Designing a minibinder against a Bacteroidota four helix bundle protein

The target, a four helix bundle protein from Bacteroidota or possibly one domain of it, has this sequence: MHTYSFEKLEVWKLAKDLSVFLYKITAKFPVEERFVLVSQIRRASVSIASNIAEGSSRISQKDQAYFYTIAFSSTIEVLNQLIICEELEFINQDQLVECRLKVEHITRALSKLKQSILNPKP

The starting design, a minibinder of 79 residues, has this one: QNEEVRDSEVRFLLAMAQQARELYEEYASRSDDDDDDDDDEEVAKALERQLSRFLQALKQVNLKDVSPEVREKVREFLQ

Folding the sequences together gives this model.
Amino acid sequence: MHTYSFEKLEVWKLAKDLSVFLYKITAKFPVEERFVLVSQIRRASVSIASNIAEGSSRISQKDQAYFYTIAFSSTIEVLNQLIICEELEFINQDQLVECRLKVEHITRALSKLKQSILNPKP
Amino acid sequence: QNEEVRDSEVRFLLAMAQQARELYEEYASRSDDDDDDDDDEEVAKALERQLSRFLQALKQVNLKDVSPEVREKVREFLQ
């Protein structure tokens, strides 16, 4: 098994897809939101995939779990941001539901990945 | 620097902090259930860390850089 090939990790693919989806959604936001709201959403979303990739390349399992925890936290930050976006009517409720499903899939996958690292096979 | 930009940054920070608190209460309530997923507890912990980070950032806001309206909102939230 290629230990640093993050492209094979399902959770990395989910995070990349979420990041691409959010870039497309936020491209339609009002121009005045570019410097605060849009930039913060895009930063948080890219951070998910980046930290998964970083964790997968680490030698120490403790380091791997640390980066997966950062990815988890970034995913929850994106959830918080998207709820605010729906309240501001920049996205609709159907879009928020779609995003929440993606977020939940990523967080569950990260939890399982971190658990498998911290509780390895006997 | 620009009051309007600083106001926008602080308003967003307040919104994030308030939403983090509300989400925390939701997920912490769900983790009290005997059938709850370990995810709900981990989500609650992430939200707690997020709220703590936002509170610290709000405490460091230079109140002279924001409008009186935003200044009052920061004070009210921190009390």

The site is mostly helical. On the target, it offers hydrophobic side chains at V36, L37, F72, I76, I83 and I84, polar ones at Q40, S73, N80, Q81 and S111, and charges at E77, R108 and K114. The binder's first helix runs from the target's V36 toward I83, while its second lies across F72, S73, I76 and E77.

All the structures and binding effects here are computed, so however plausible they seem, they remain unmeasured predictions. Each step changes the best design so far and is compared with it.

Q: Step 1 changes E to M at position 9 and K to A at position 45. What happens?

A: The result is a better predicted binder, and both substitutions are carried forward. Position 9, in the first helix, rests against the target's V36 before and after, and methionine is plausibly a more suitable neighbor for valine than charged glutamate is. Position 45, in the second helix, has no lasting target contact either way. Elsewhere, the binder's F12 reaches the target's Q81, and its D39 loses a salt bridge to R108. Because the substitutions arrive together, neither can claim the gain.

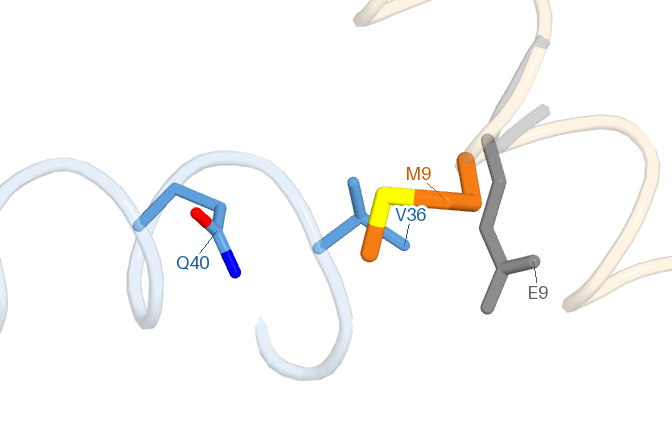
E to M at position 9 beside the target's V36 and Q40, with the old side chain in gray, the new one in orange and target residues in blue. Dashes in these pictures mark polar contacts in a single prediction; the discussion ignores those that don't recur across predictions.

Q: What does Q to H at position 50 do?

A: It makes a far poorer predicted binder and is dropped. From the second helix, Q50 lies against the target's E77 and hydrogen bonds to N80. The histidine variant cannot be placed on the target with confidence, so its contacts are unknown. A rigid, bulkier ring may not fit where a flexible amide does.

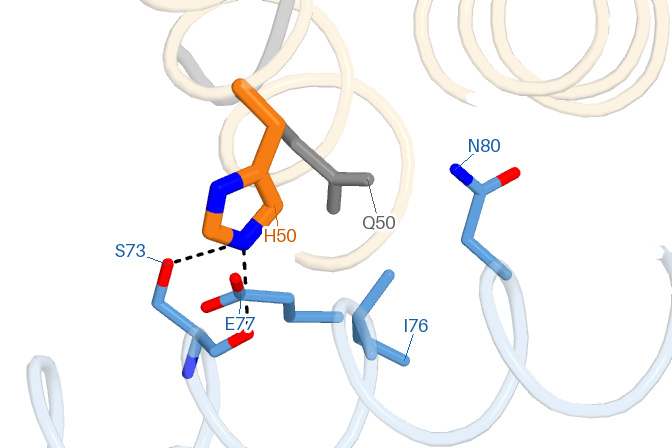
Q to H at position 50, with the target's S73, I76, E77 and N80.

Q: How does the design fare with F to I at position 12 and R to Q at position 49?

A: This variant is a much poorer predicted binder, and neither substitution stays. F12, in the first helix, nestles among the target's V36, L37, Q40 and Q81, while R49, in the second, hydrogen bonds to S73. No reliable arrangement emerges for the variant. Isoleucine lacks the ring's broad face and glutamine lacks arginine's reach, so either could be responsible.

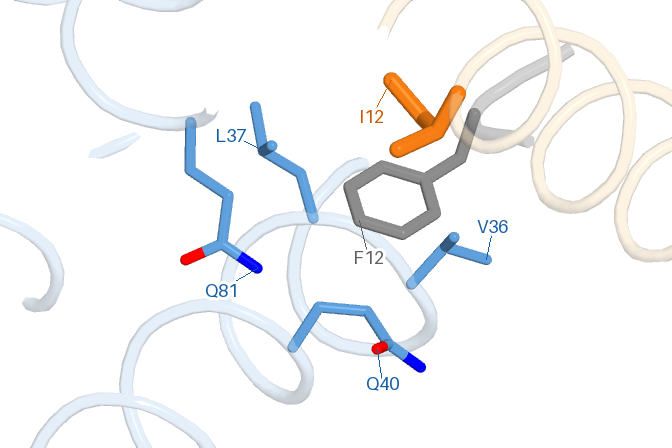
F to I at position 12, with the target's V36, L37, Q40 and Q81.

Q: Suppose we change F to Y at position 12?

A: We get a far better predicted binder, which becomes the best design so far. Tyrosine keeps the ring against the target's V36, L37 and Q40, and turns a simple touch with Q81 into a hydrogen bond. The likely lesson is that this spot suits an aromatic ring with a polar tip. There are shifts elsewhere too: the binder's D39 meets the target's T107 and R108, while A46 loses touch with S73, and Q50 with E77.

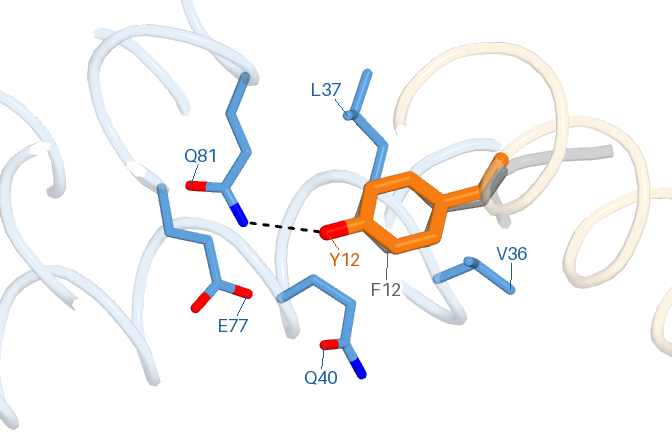
F to Y at position 12, with the target's V36, L37, Q40, E77 and Q81.

Q: What follows from L to V at position 23?

A: A far poorer predicted binder follows, so leucine remains. L23 extends from the first helix to the target's I83, and with valine the modelled complex becomes uncertain. Valine is also hydrophobic, but it is shorter and less favorable in a helix, and either property might matter.

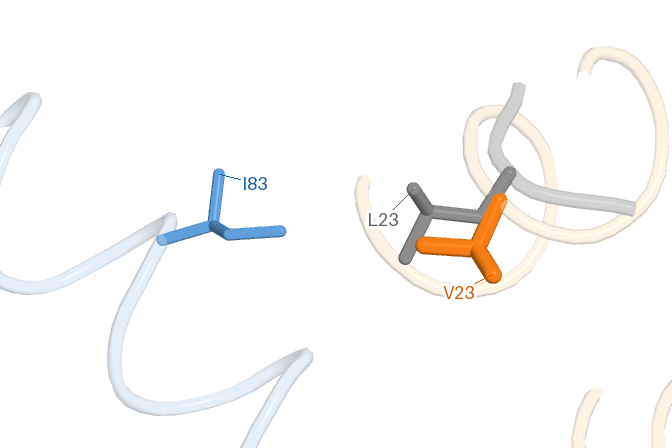
L to V at position 23, overlaid on the earlier design's pose, with the target's I83.

Q: Step 6 changes E to K at position 42. What is the effect?

A: The design becomes a much poorer predicted binder, and we keep glutamate. E42, in the second helix, leans on the target's F72, hydrogen bonds to S111 and forms a salt bridge with K114. The lysine variant has no dependable placement. Presumably, reversing the charge replaces attraction to K114 with repulsion.

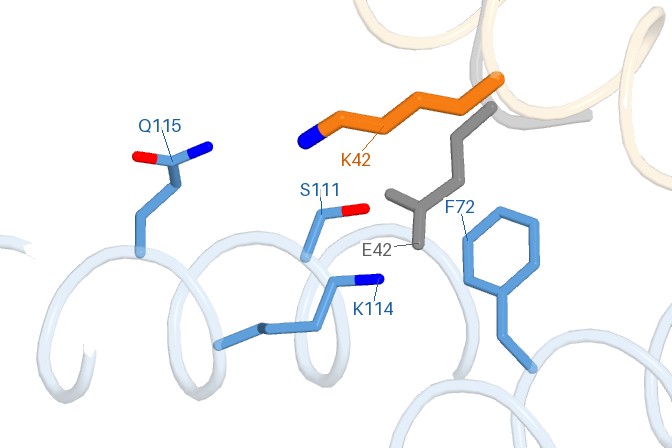
E to K at position 42, overlaid on the earlier design's pose, with the target's F72, S111, K114 and Q115.

Q: And M to D at position 16?

A: That is a far poorer predicted binder, and it is set aside. M16, in the first helix, fits against the target's N80, Q81 and I84, with a backbone hydrogen bond to N80. With aspartate, the binder's position on the target is unresolved. A short, charged side chain would probably leave I84 uncovered and be costly to shield from water.

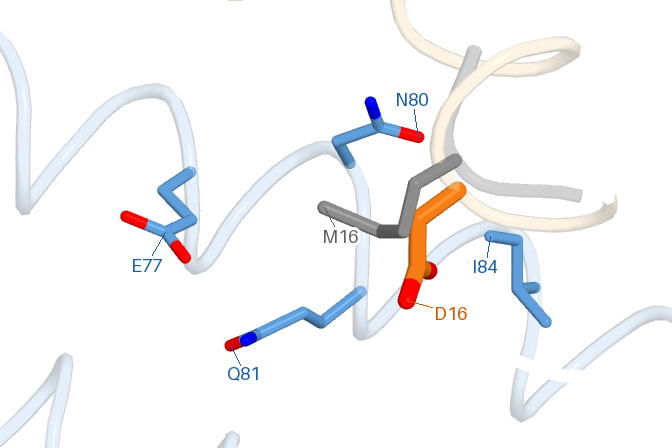
M to D at position 16, overlaid on the earlier design's pose, with the target's E77, N80, Q81 and I84.

Q: Where does N to T at position 2 leave us?

A: It leaves us with a better predicted binder, and threonine is carried forward. Position 2 lies in a loop at the start of the binder chain, where neither residue keeps contact with the target. The contacts do not explain this gain.

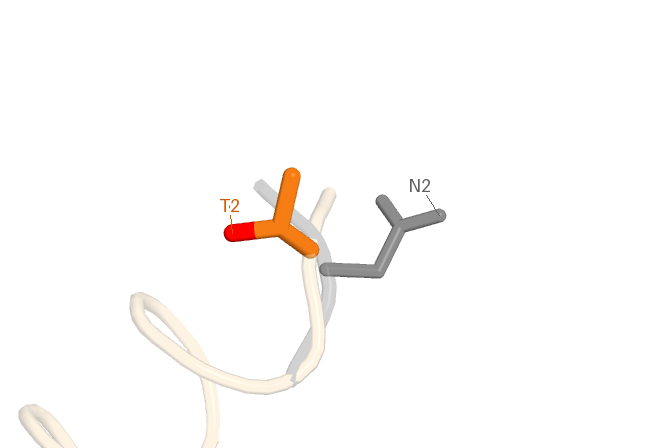
N to T at position 2, with no target residue near enough to be drawn.

Q: What comes of L to N at position 47?

A: Predicted binding is about the same, and leucine stays. In the second helix, L47 sits against the target's I76, whereas N47 hydrogen bonds to N80. The binder's Q50 gains a hydrogen bond to the backbone of the target's S73, but M16 loses its backbone bond to N80 and L23 leaves I83. The gains and losses may roughly cancel.

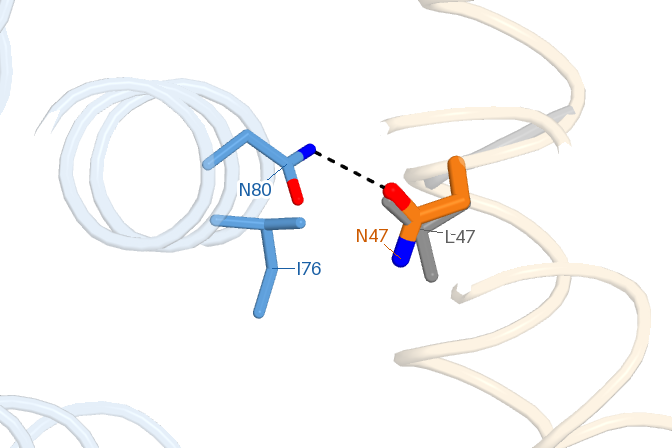
L to N at position 47, with the target's I76 and N80.

Q: How about Q to N at position 50?

A: This gives a better predicted binder, now the best design so far. The glutamine's contacts with the target's N80 and, where present, E77 give way to new ones: asparagine settles against S73 and hydrogen bonds to its backbone. The binder's A46 also regains contact with S73. Taken with the histidine result, this suggests that the position favors a compact amide over a ring.

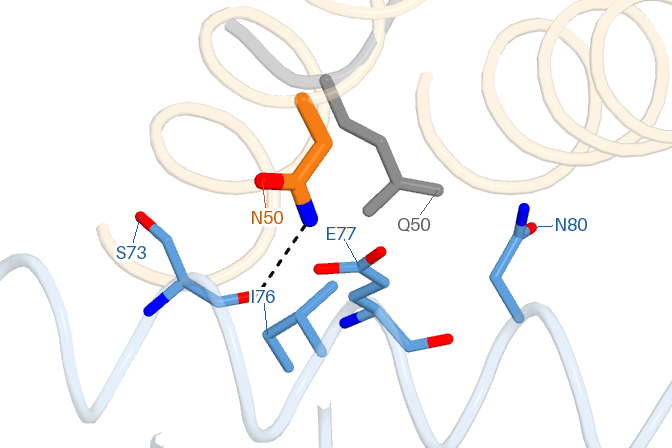
Q to N at position 50, with the target's S73, I76, E77 and N80.

Q: Step 11 changes A to Y at position 46. How does it turn out?

A: The variant is a far poorer predicted binder, so alanine is retained. A46, in the second helix, tucks against the target's F72, S73 and I76. Tyrosine yields no trustworthy complex. The helices probably approach too closely here to admit a large ring.

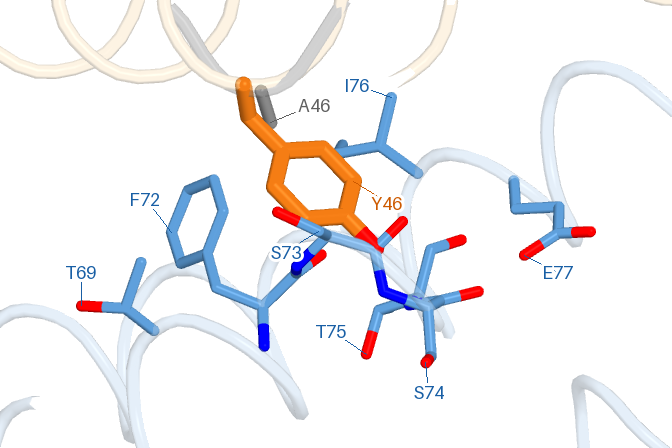
A to Y at position 46, overlaid on the earlier design's pose, with the target's T69 and F72 through E77.

Q: What if we change A to L at position 15 and L to S at position 55?

A: The design is neither a clearly better nor a clearly poorer predicted binder, and we adopt neither substitution. A15, in the first helix, only grazes the target's I84, and leucine makes fuller contact. Position 55, in the second helix, stays clear of the target. The binder's F54 picks up the target's E77, while S8 loses V36. Added hydrophobic contact brings no net gain here, though one substitution could be masking the other.

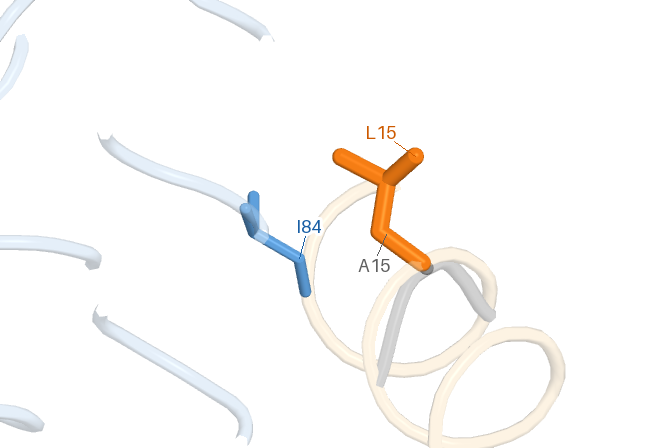
A to L at position 15, with the target's I84.

Q: What do V to E at position 5 and D to Y at position 39 do together?

A: They produce a poorer predicted binder and are not kept. V5, in the first helix, brushes the target's V36, and D39, in the second, lightly meets R108 and S111. Neither replacement holds a target contact. Instead, the binder's D38 forms a salt bridge with R108, D40 hydrogen bonds to S111 and F54 reaches E77, while S8 loses V36 and A46 loses S73. This step by itself cannot apportion the loss.

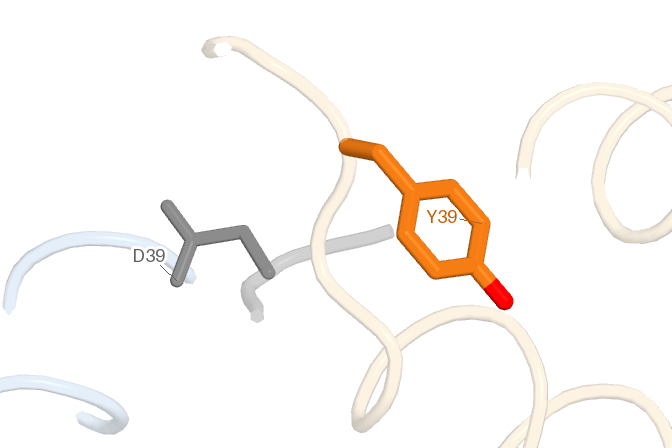
D to Y at position 39, with the old binder overlaid on the new pose and no target residue near enough to be drawn.

Q: What does D to Y at position 39 do alone?

A: Alone, it makes a far poorer predicted binder, and aspartate remains. The variant finds no convincing placement, although D39 makes only glancing contact with the target's R108 and S111. Its negative charge may help near R108 even without a steady salt bridge, or tyrosine may be too bulky. The contacts do not show why the loss is larger than for the pair.

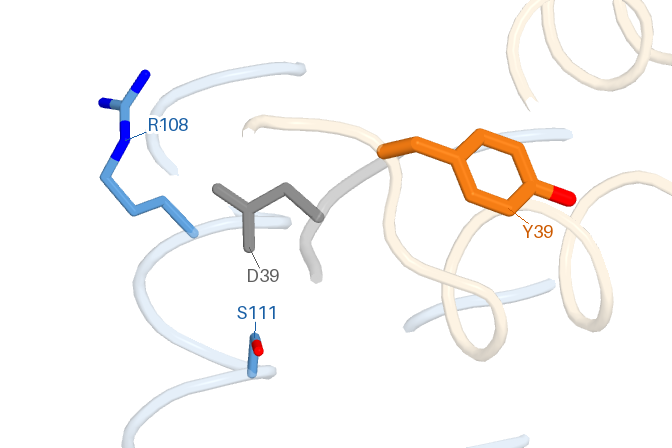
D to Y at position 39, overlaid on the earlier design's pose, with the target's R108 and S111.

Q: And V to E at position 5 alone?

A: It is about as good a predicted binder, and valine stays. Glutamate trades a faint touch on the target's V36 for contact with F35, and the binder's S8 loses V36. This edge of the interface appears tolerant, which points to position 39 as the source of the pair's loss.

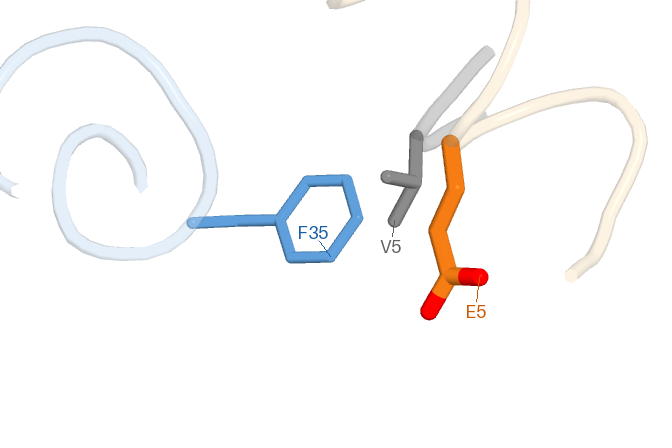
V to E at position 5, with the target's F35.

Q: What happens with D to N at position 40?

A: Predicted binding hardly moves, so the substitution is not taken up. Neither side chain at this second-helix position has a persistent target contact, which may be why the charge is dispensable.

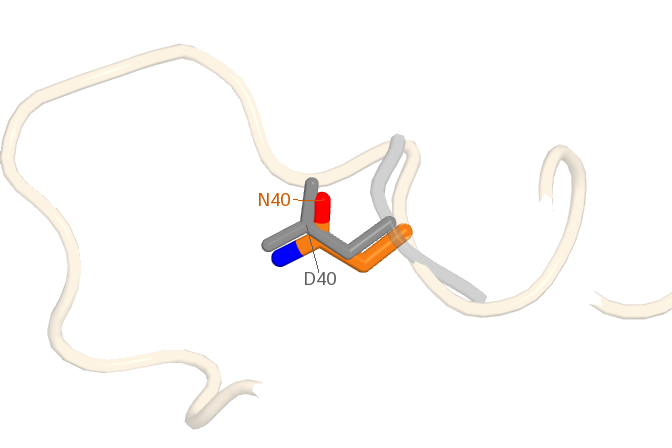
D to N at position 40, with no target residue near enough to be drawn.

Q: What is the result of S to K at position 8?

A: The design is a comparable predicted binder, and serine is kept. Both residues touch the target's V36 from the first helix. Lysine preserves that contact, and its charge brings no evident benefit.

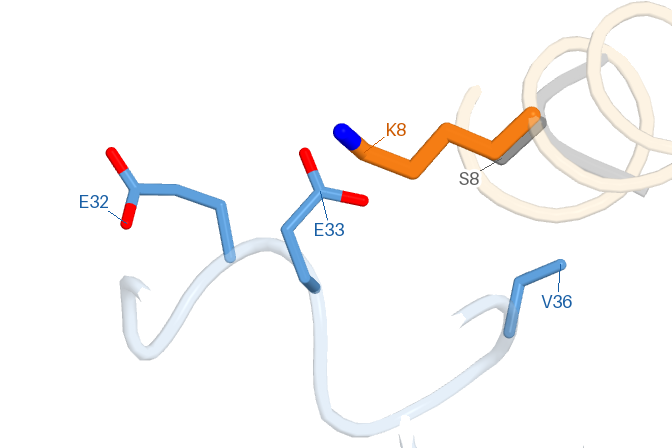
S to K at position 8, with the target's E32, E33 and V36.

The best design overall comes from step 10. It carries N to T at position 2, E to M at position 9, F to Y at position 12, K to A at position 45 and Q to N at position 50. It is a far better predicted binder than the start, with a confidently modelled interface.

Its sequence is: QTEEVRDSMVRYLLAMAQQARELYEEYASRSDDDDDDDDDEEVAAALERNLSRFLQALKQVNLKDVSPEVREKVREFLQ

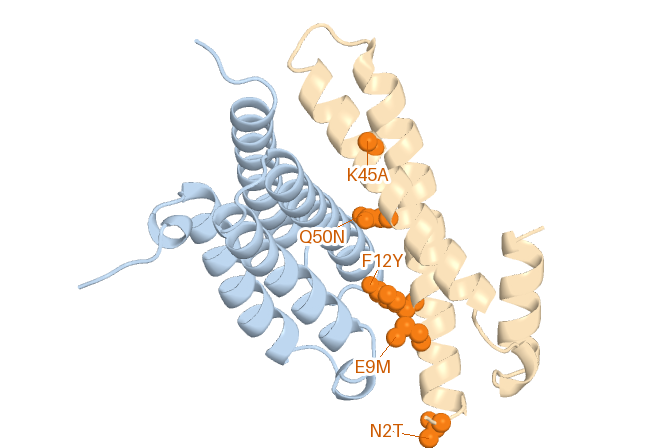
The whole final complex, with the target in pale blue, the binder in pale orange and the side chains that differ from the start as orange spheres.

So what does this target want? On the binder's first helix, the predictions favor tyrosine at position 12, covering the target's V36, L37 and Q40 and hydrogen bonding to Q81. They favor long hydrophobic side chains at positions 16 and 23, against I84 and I83. M9 against V36 fits this picture, though its contribution is not isolated.

On the second helix, they favor glutamate at position 42 opposite the target's K114, a small residue at position 46, asparagine at position 50 against S73, and aspartate at position 39 near R108. The binder's V43 on F72 and I76, R49 on S73 and R53 paired with E77 also support the modelled interface, though none is changed alone and R53 lies near the like charge of the target's R43. Binder positions 5, 8, 40 and 47 accept the substitutions tried, and threonine at position 2 helps for reasons that remain unclear.

The predictions argue against the rings tried at binder positions 39, 46 and 50, a positive charge at 42, a short acidic side chain at 16, and shortening the leucine at 23.